Biochemist: A tyrosine stands out on one helix of our target, a DUF4406 domain-containing protein from Treponema. The binder is a nanobody, numbered sequentially rather than by an antibody scheme.

The target is: MIVYISGPITGIKNNNTEAFYKMEKALKKSFEKLPYFKIVNPQRLAIRVDAYFKEISRVLKKEKRPRWEDYMRACIAELAGCSHVVVLENYKKSKGVKVELFLAKLLGIPIFFSLEELRNNYKKF

The starting nanobody is: QLQLVESGGGLVQAGGSMRLSCAASRNVAYSILGWHRQAPGKQRELVAKIFRTSTLYADSVKGRFTISRDNTKNTVYLQMNSLKVEDTAVYYCAALAFEGFKTYWGQGTQVTVSS

Here is the predicted structure of the unmutated complex.
């Protein structure tokens, strides 16, 4: 089970970091015993994107910062390999979440709007 | 998933020149490409990096080595001039891919500089 955390980032205090890591911690507590359990957290991907652009800036000898599209490219690439999507609160106005949910539906990846919904679905099997 | 294959190594006399090539199995236009080397009993060290047309060199090779790329062939080159015995090493091609944030390494090519 490889779970992608989808949630709003732009325009929220600290890029909604607390909500993402709170969900990550709860997912670990719920599923840590499963073999091959993994979490894809966009906050961790963003750190790697930032590091990649720091290296580009060093080679270019000028500052180059990631754009929204660069973060989305990284997130979309990881989403394609996930088995489940869990959506954070306040997602309805997020452009990033809209894109992620559209792609999840297209790829047949099941979408859950709470951790409890995911737990209940997993318990059926 | 990205394979890198070095070629062009061998034996060369000090003061001579040699060109290394590294072919990538797929598009690397958005990757940071580089060459590293490892002499016997030493740690692997950076030789050169390239992103688009921007380059970075180790001080020990500045003015003697030139990194370049051909995006139509997915190939990166290292032109080595005024070779010294201390340039003797296994030379590794490296690519830092944006997708997955992984560094990929070639298997290496031996360069031996004789006096």
């Amino acid at each position: 089970m490889i779970v992608y955390i989808s949630g709003p980032i732009t325009g929220i205090k600290n890029n909604n970091t607390e909500a993402f890591y709170k969900m990550e911690k709860a997912l670990k507590k719920s599923f840590e015993k499963l073999p091959y359990f993994k979490i894809v957290n966009p906050q961790r991907l963003a750190i790697r994107v930032d590091a990649y652009f720091k290296e580009i800036s060093r080679v270019l000898k000028k500052e180059k910062r990631p754009r929204w599209e660069d973060y989305m490219r990284a997130c979309i690439a990881e989403l394609a390999g996930c088995s489940h999507v869990v959506v954070l609160e306040n997602y309805k106005k997020s452009k990033g979440v809209k894109v992620e949910l559209f792609l999840a539906k297209l790829l047949g990846i099941p979408i859950f709007f709470s951790l409890e919904e995911l737990r209940n679905n997993y318990k059926k099997f | 998933q990205l394979q890198l294959v070095e070629s062009g190594g061998g034996l060369v006399q000090a003061g001579g020149s040699m060109r290394l090539s590294c072919a990538a199995s797929r598009n690397v236009a958005y990757s940071i490409l580089g060459w590293h080397r490892q002499a016997p009993g030493k740690q692997r060290e950076l030789v050169a990096k390239i992103f688009r047309t921007s380059t970075l060199y180790a001080d020990s090779v500045k003015g003697r080595f030139t990194i370049s790329r051909d995006n139509t062939k997915n190939t990166v080159y290292l032109q080595m001039n005024s070779l010294k015995v201390e340039d003797t090493a296994v030379y590794y091609c490296a690519a830092l891919a944006f997708e997955g944030f992984k560094t990929y390494w070639g298997q290496g090519t031996q360069v031996t500089v004789s006096s």

Structural biologist: The structures and binding outcomes here are computed predictions, not measurements, so experiments might disagree. Each mutant is an edit of the parent, our best nanobody so far.

Biochemist: What is the expected effect of I32R, in CDR1?

Structural biologist: The parent has no reliable pose, so I32 has no assignable partners. The edit is expected to diminish binding. The mutant's placement is also uncertain, so contacts cannot tell us why.

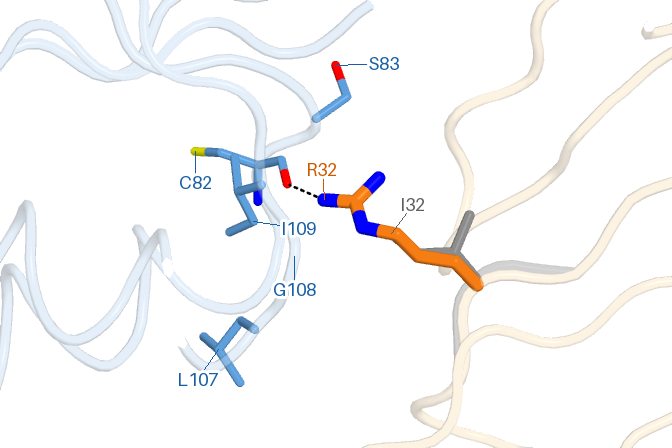
I32R, with the old binder laid onto the new pose, shows the old side chain in gray, the new in orange, and target C82, S83, L107, G108 and I109 in blue. The close-ups each come from a single predicted structure, whose polar contacts are dashed; some don't hold up in repeat predictions, and the text doesn't count them.

Biochemist: Does I32F, with a ring replacing that isoleucine, bind more tightly than the parent?

Structural biologist: No, predicted binding is weaker, again without a trustworthy pose. Perhaps this position has little room for larger side chains.

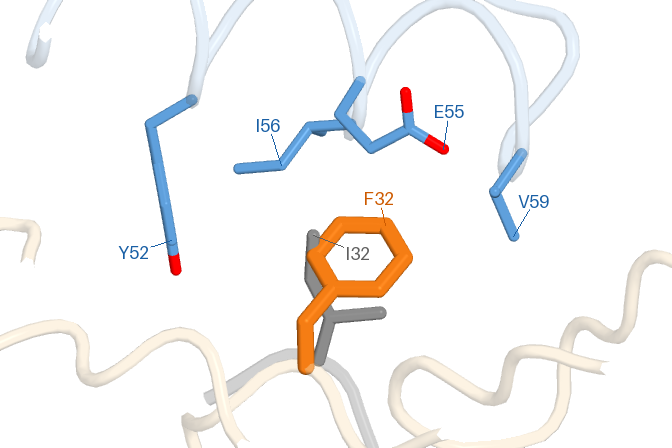
I32F is shown with target Y52, E55, I56 and V59.

Biochemist: How does F101I, in CDR3, affect complex formation?

Structural biologist: F101's partners are likewise unknown. Complex formation is predicted to be strongly favoured, and this mutant becomes the parent. There is now a credible pose, with I101 against target A51, Y52 and E55. Isoleucine probably fits that helical surface where the larger ring cannot.

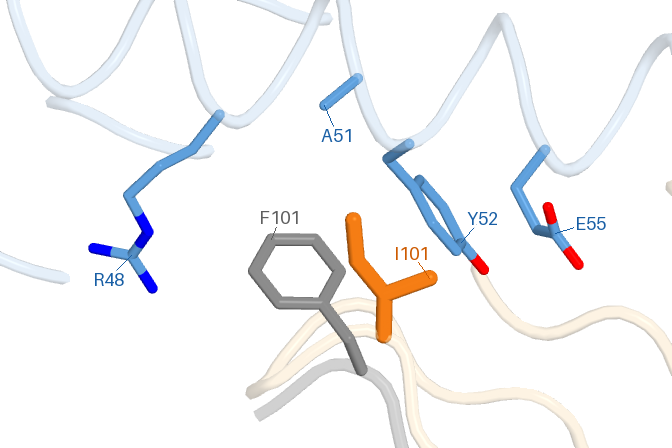
F101I is shown with target R48, A51, Y52 and E55.

Biochemist: Should I expect F51E, in CDR2, to leave binding intact or change it?

Structural biologist: F51 rests on target F53, I56 and L60. Expect a change, much for the worse. The pose becomes uncertain, plausibly because burying a carboxylate against that hydrophobic patch costs it water and offers no compensating charge.

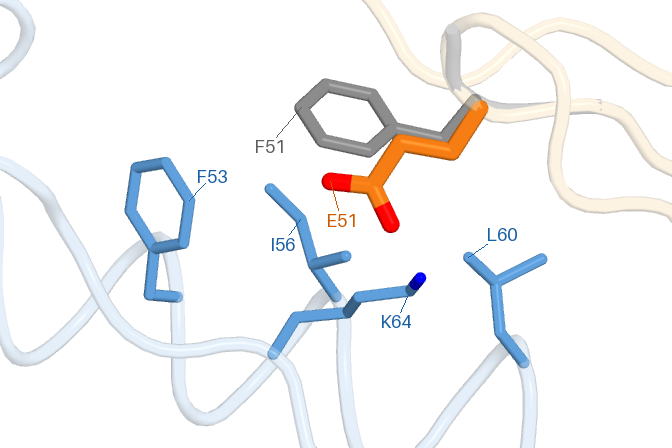
F51E is shown with target F53, I56, L60 and K64.

Biochemist: Would you keep or drop L56A, also in CDR2?

Structural biologist: L56 leans on target L60. Drop the mutant; predicted binding suffers badly. Alanine makes no lasting contact and is probably too short to reach. Binder K49 gains a hydrogen bond to the backbone of target V59, and binder L96 meets target E55, but these evidently don't compensate.

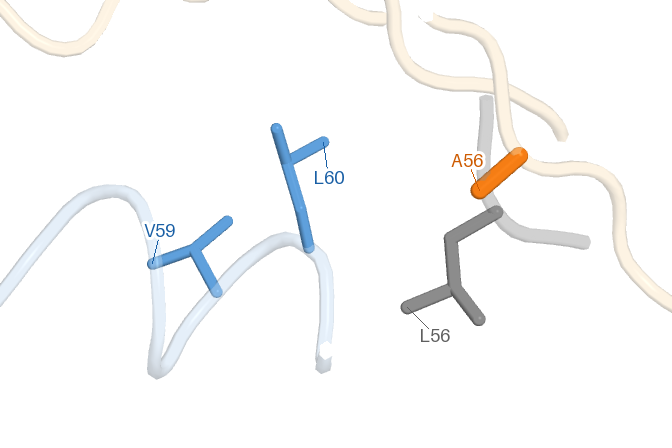
L56A is shown with target V59 and L60.

Biochemist: What effect do you expect from Y30N, in CDR1?

Structural biologist: Y30 touches target Y52, F53 and R73, and makes a backbone hydrogen bond to Y52. Essentially no effect is expected, so the parent stays. Asparagine keeps that bond and the R73 contact, while binder L96 picks up target E55. The ring seems dispensable in this parent.

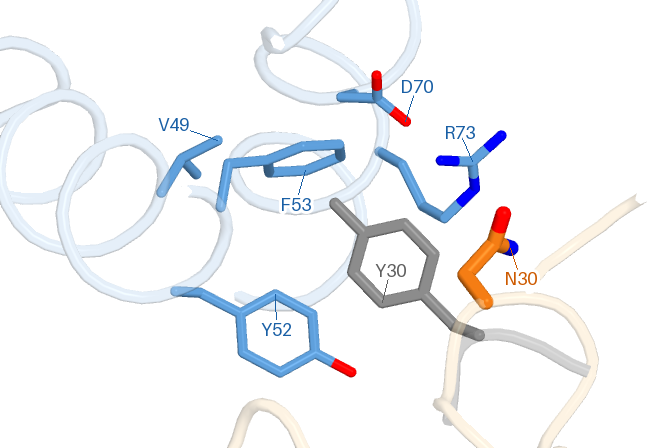
Y30N is shown with target V49, Y52, F53, D70 and R73.

Biochemist: Back to the leucine on target L60: does L56M bind more tightly?

Structural biologist: No, modelled binding is essentially unchanged, and leucine stays. Methionine reaches target L60 and K61. Binder Y30 gains a hydrogen bond to target D70, while binder F51 loses target L60. Taken with alanine, this suggests the position needs a reasonably long hydrophobic side chain.

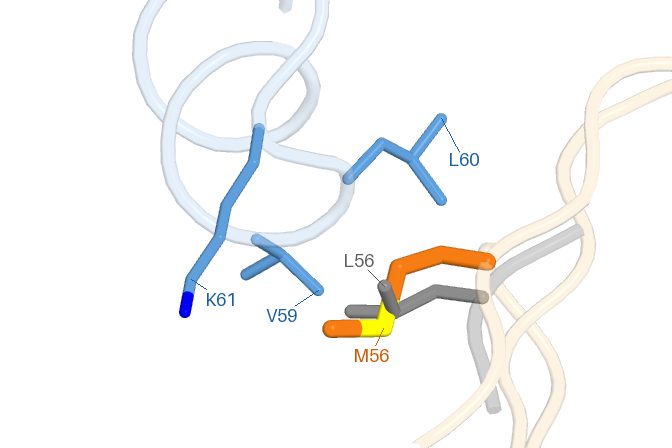
L56M is shown with target V59, L60 and K61.

Biochemist: What does N27P, in CDR1, do to complex formation?

Structural biologist: N27 has no consistent contact with the target. The edit is predicted to leave complex formation about the same, so it isn't carried forward. Proline finds no partner either, and the loop apparently tolerates its stiffness.

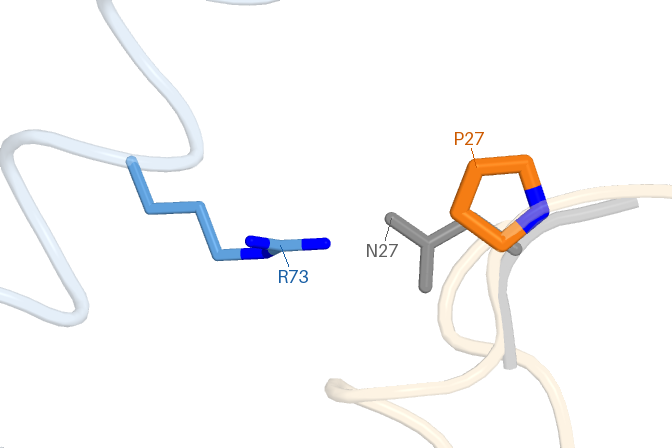
N27P is shown with target R73.

Biochemist: Does A97T, in CDR3, change binding or leave it intact?

Structural biologist: A97 only grazes target Y52. The predicted change is for the better, making this the parent. Threonine also just brushes Y52. Elsewhere, binder Y30 gains a hydrogen bond to target D70, while binder F51 and L96 lose their packing against target L60 and Y52, respectively. Those contacts don't clearly explain the gain; the branched side chain may steady the loop.

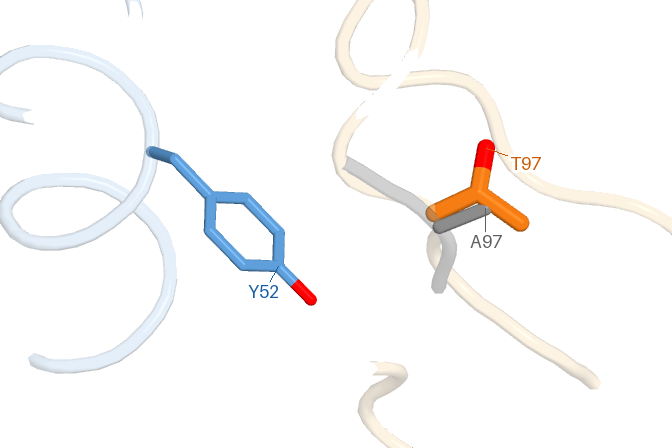
A97T is shown with target Y52.

Biochemist: Keep or drop Y30R?

Structural biologist: Y30 now has that bond to target D70, besides its contacts with Y52, F53 and R73. Drop this one; computed binding falls sharply. Arginine retains the backbone bond and touches target R73, but loses the rest and brings two positive charges together. Since asparagine is tolerated in the earlier parent, repulsion is a likelier cause than the missing ring.

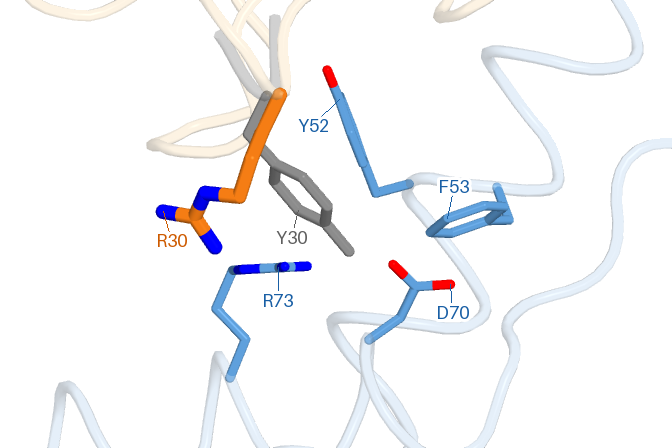
Y30R is shown with target Y52, F53, D70 and R73.

Biochemist: What should T55Q, in CDR2, do to binding?

Structural biologist: T55 makes a backbone hydrogen bond to target K62. No real effect is expected, so threonine remains. Glutamine keeps the bond, which presumably depends little on the side chain.

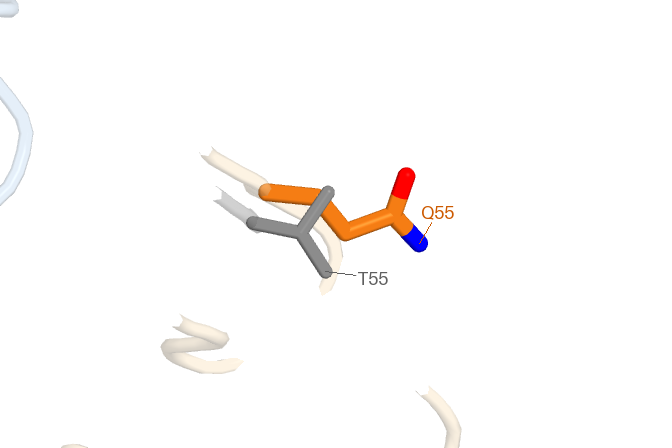
T55Q is shown with no target residue near enough to draw.

Biochemist: Does L96W, in CDR3, bind more tightly than the parent?

Structural biologist: L96 has a backbone hydrogen bond to target Y52. The mutant is predicted to bind more weakly. Tryptophan lies against target Y52 and E55, but that bond goes. Binder I101 also loses target A51 and E55, and binder Y30 loses target D70. The big ring probably makes room for itself at its neighbours' expense.

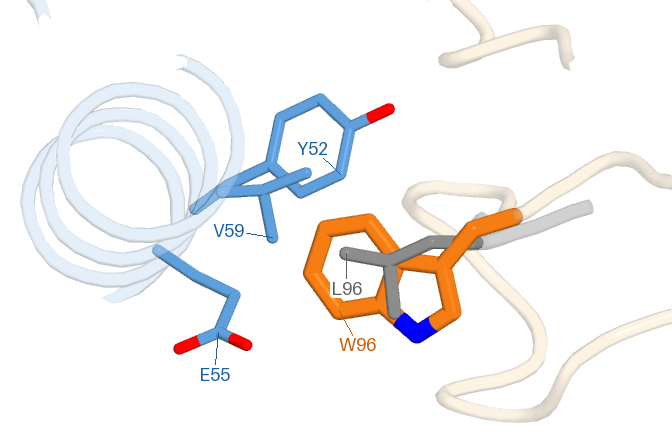
L96W is shown with target Y52, E55 and V59.

Biochemist: What is the prediction for complex formation with I32V?

Structural biologist: In this parent, I32 sits against target I56 and V59. Complex formation is predicted to be favoured, so we carry the edit forward. Valine keeps both contacts, binder F51 regains target L60, and binder L96 settles against target Y52 and E55. Removing one carbon may let the surfaces close up, consistent with the poorer showing of the larger arginine and phenylalanine in the starting design.

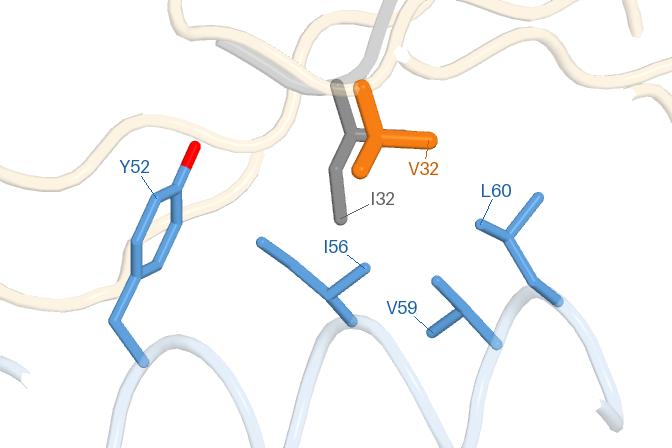
I32V is shown with target Y52, I56, V59 and L60.

Biochemist: Should F51L leave binding intact, or change it?

Structural biologist: F51 again covers target F53, I56 and L60. Expect a change for the worse. Leucine holds I56 and L60 but misses F53, and binder Y30 loses its packing against target Y52 and F53 and its bond to D70. Hydrophobicity alone seems insufficient; the ring probably spans the patch better.

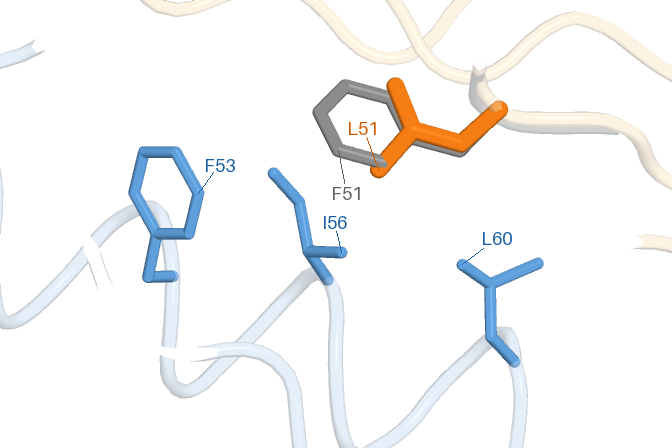
F51L is shown with target F53, I56 and L60.

Biochemist: Would you keep T97G or drop it?

Structural biologist: T97 has only glancing contact with target Y52. Drop the mutant; predicted binding suffers greatly. Glycine still skims Y52, but binder Y30 loses its packing against target Y52 and F53 and its bond to D70. Given Y30N, those losses alone seem insufficient. With threonine ahead of both alanine and glycine, I suspect a flexible CDR3 is costly.

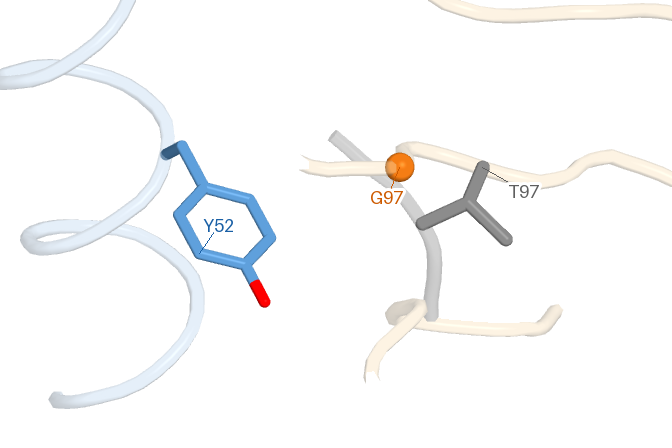
T97G is shown with target Y52.

Biochemist: What is the expected effect of S54D, in CDR2?

Structural biologist: S54 hydrogen-bonds to target K64. Binding is expected to stay about the same, so serine remains. Aspartate lies against K64 and forms a salt bridge, whose benefit may be offset by the cost of stripping water from the charges.

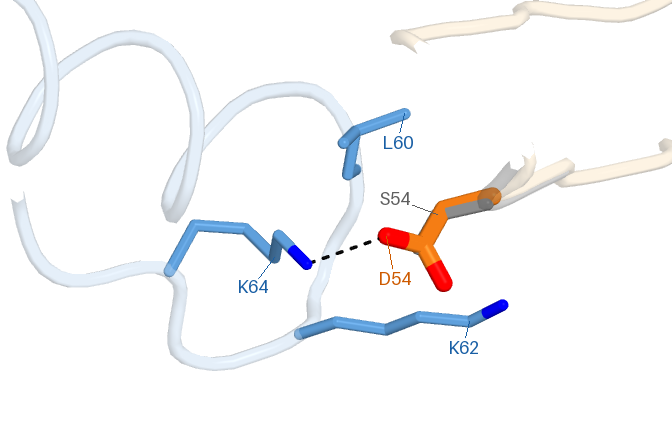
S54D is shown with target L60, K62 and K64.

Biochemist: Which design comes out best overall?

Structural biologist: I32V+A97T+F101I, which has a confidently modelled interface and far better predicted binding than the start.

Its sequence is: QLQLVESGGGLVQAGGSMRLSCAASRNVAYSVLGWHRQAPGKQRELVAKIFRTSTLYADSVKGRFTISRDNTKNTVYLQMNSLKVEDTAVYYCAALTFEGIKTYWGQGTQVTVSS

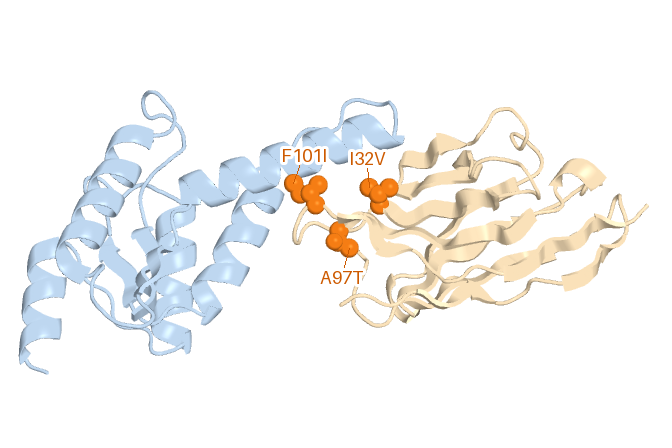
The whole final complex shows the target in pale blue and the binder in pale orange, with side chains that differ from the start as orange spheres.

Biochemist: So what does this target want from a binder?

Structural biologist: The predictions favour closely fitted hydrophobic side chains along the helix bearing target Y52. Binder Y30, L96, F98 and I101 surround that tyrosine, though no mutant tests F98. Toward target I56, V59 and L60, the binder does best with a compact valine at 32, an aromatic ring at 51, and leucine or methionine at 56. Threonine is preferred at 97, perhaps for loop shape.

Among the polar contacts, binder R52, also untested, pairs with target D70 despite lying near target R67, and either serine or aspartate at binder position 54 suits target K64.

On the binder, the predictions argue against extra bulk at 32, 96 and 101, negative charge at 51, positive charge at 30, and cutting back the side chains at 51, 56 or 97.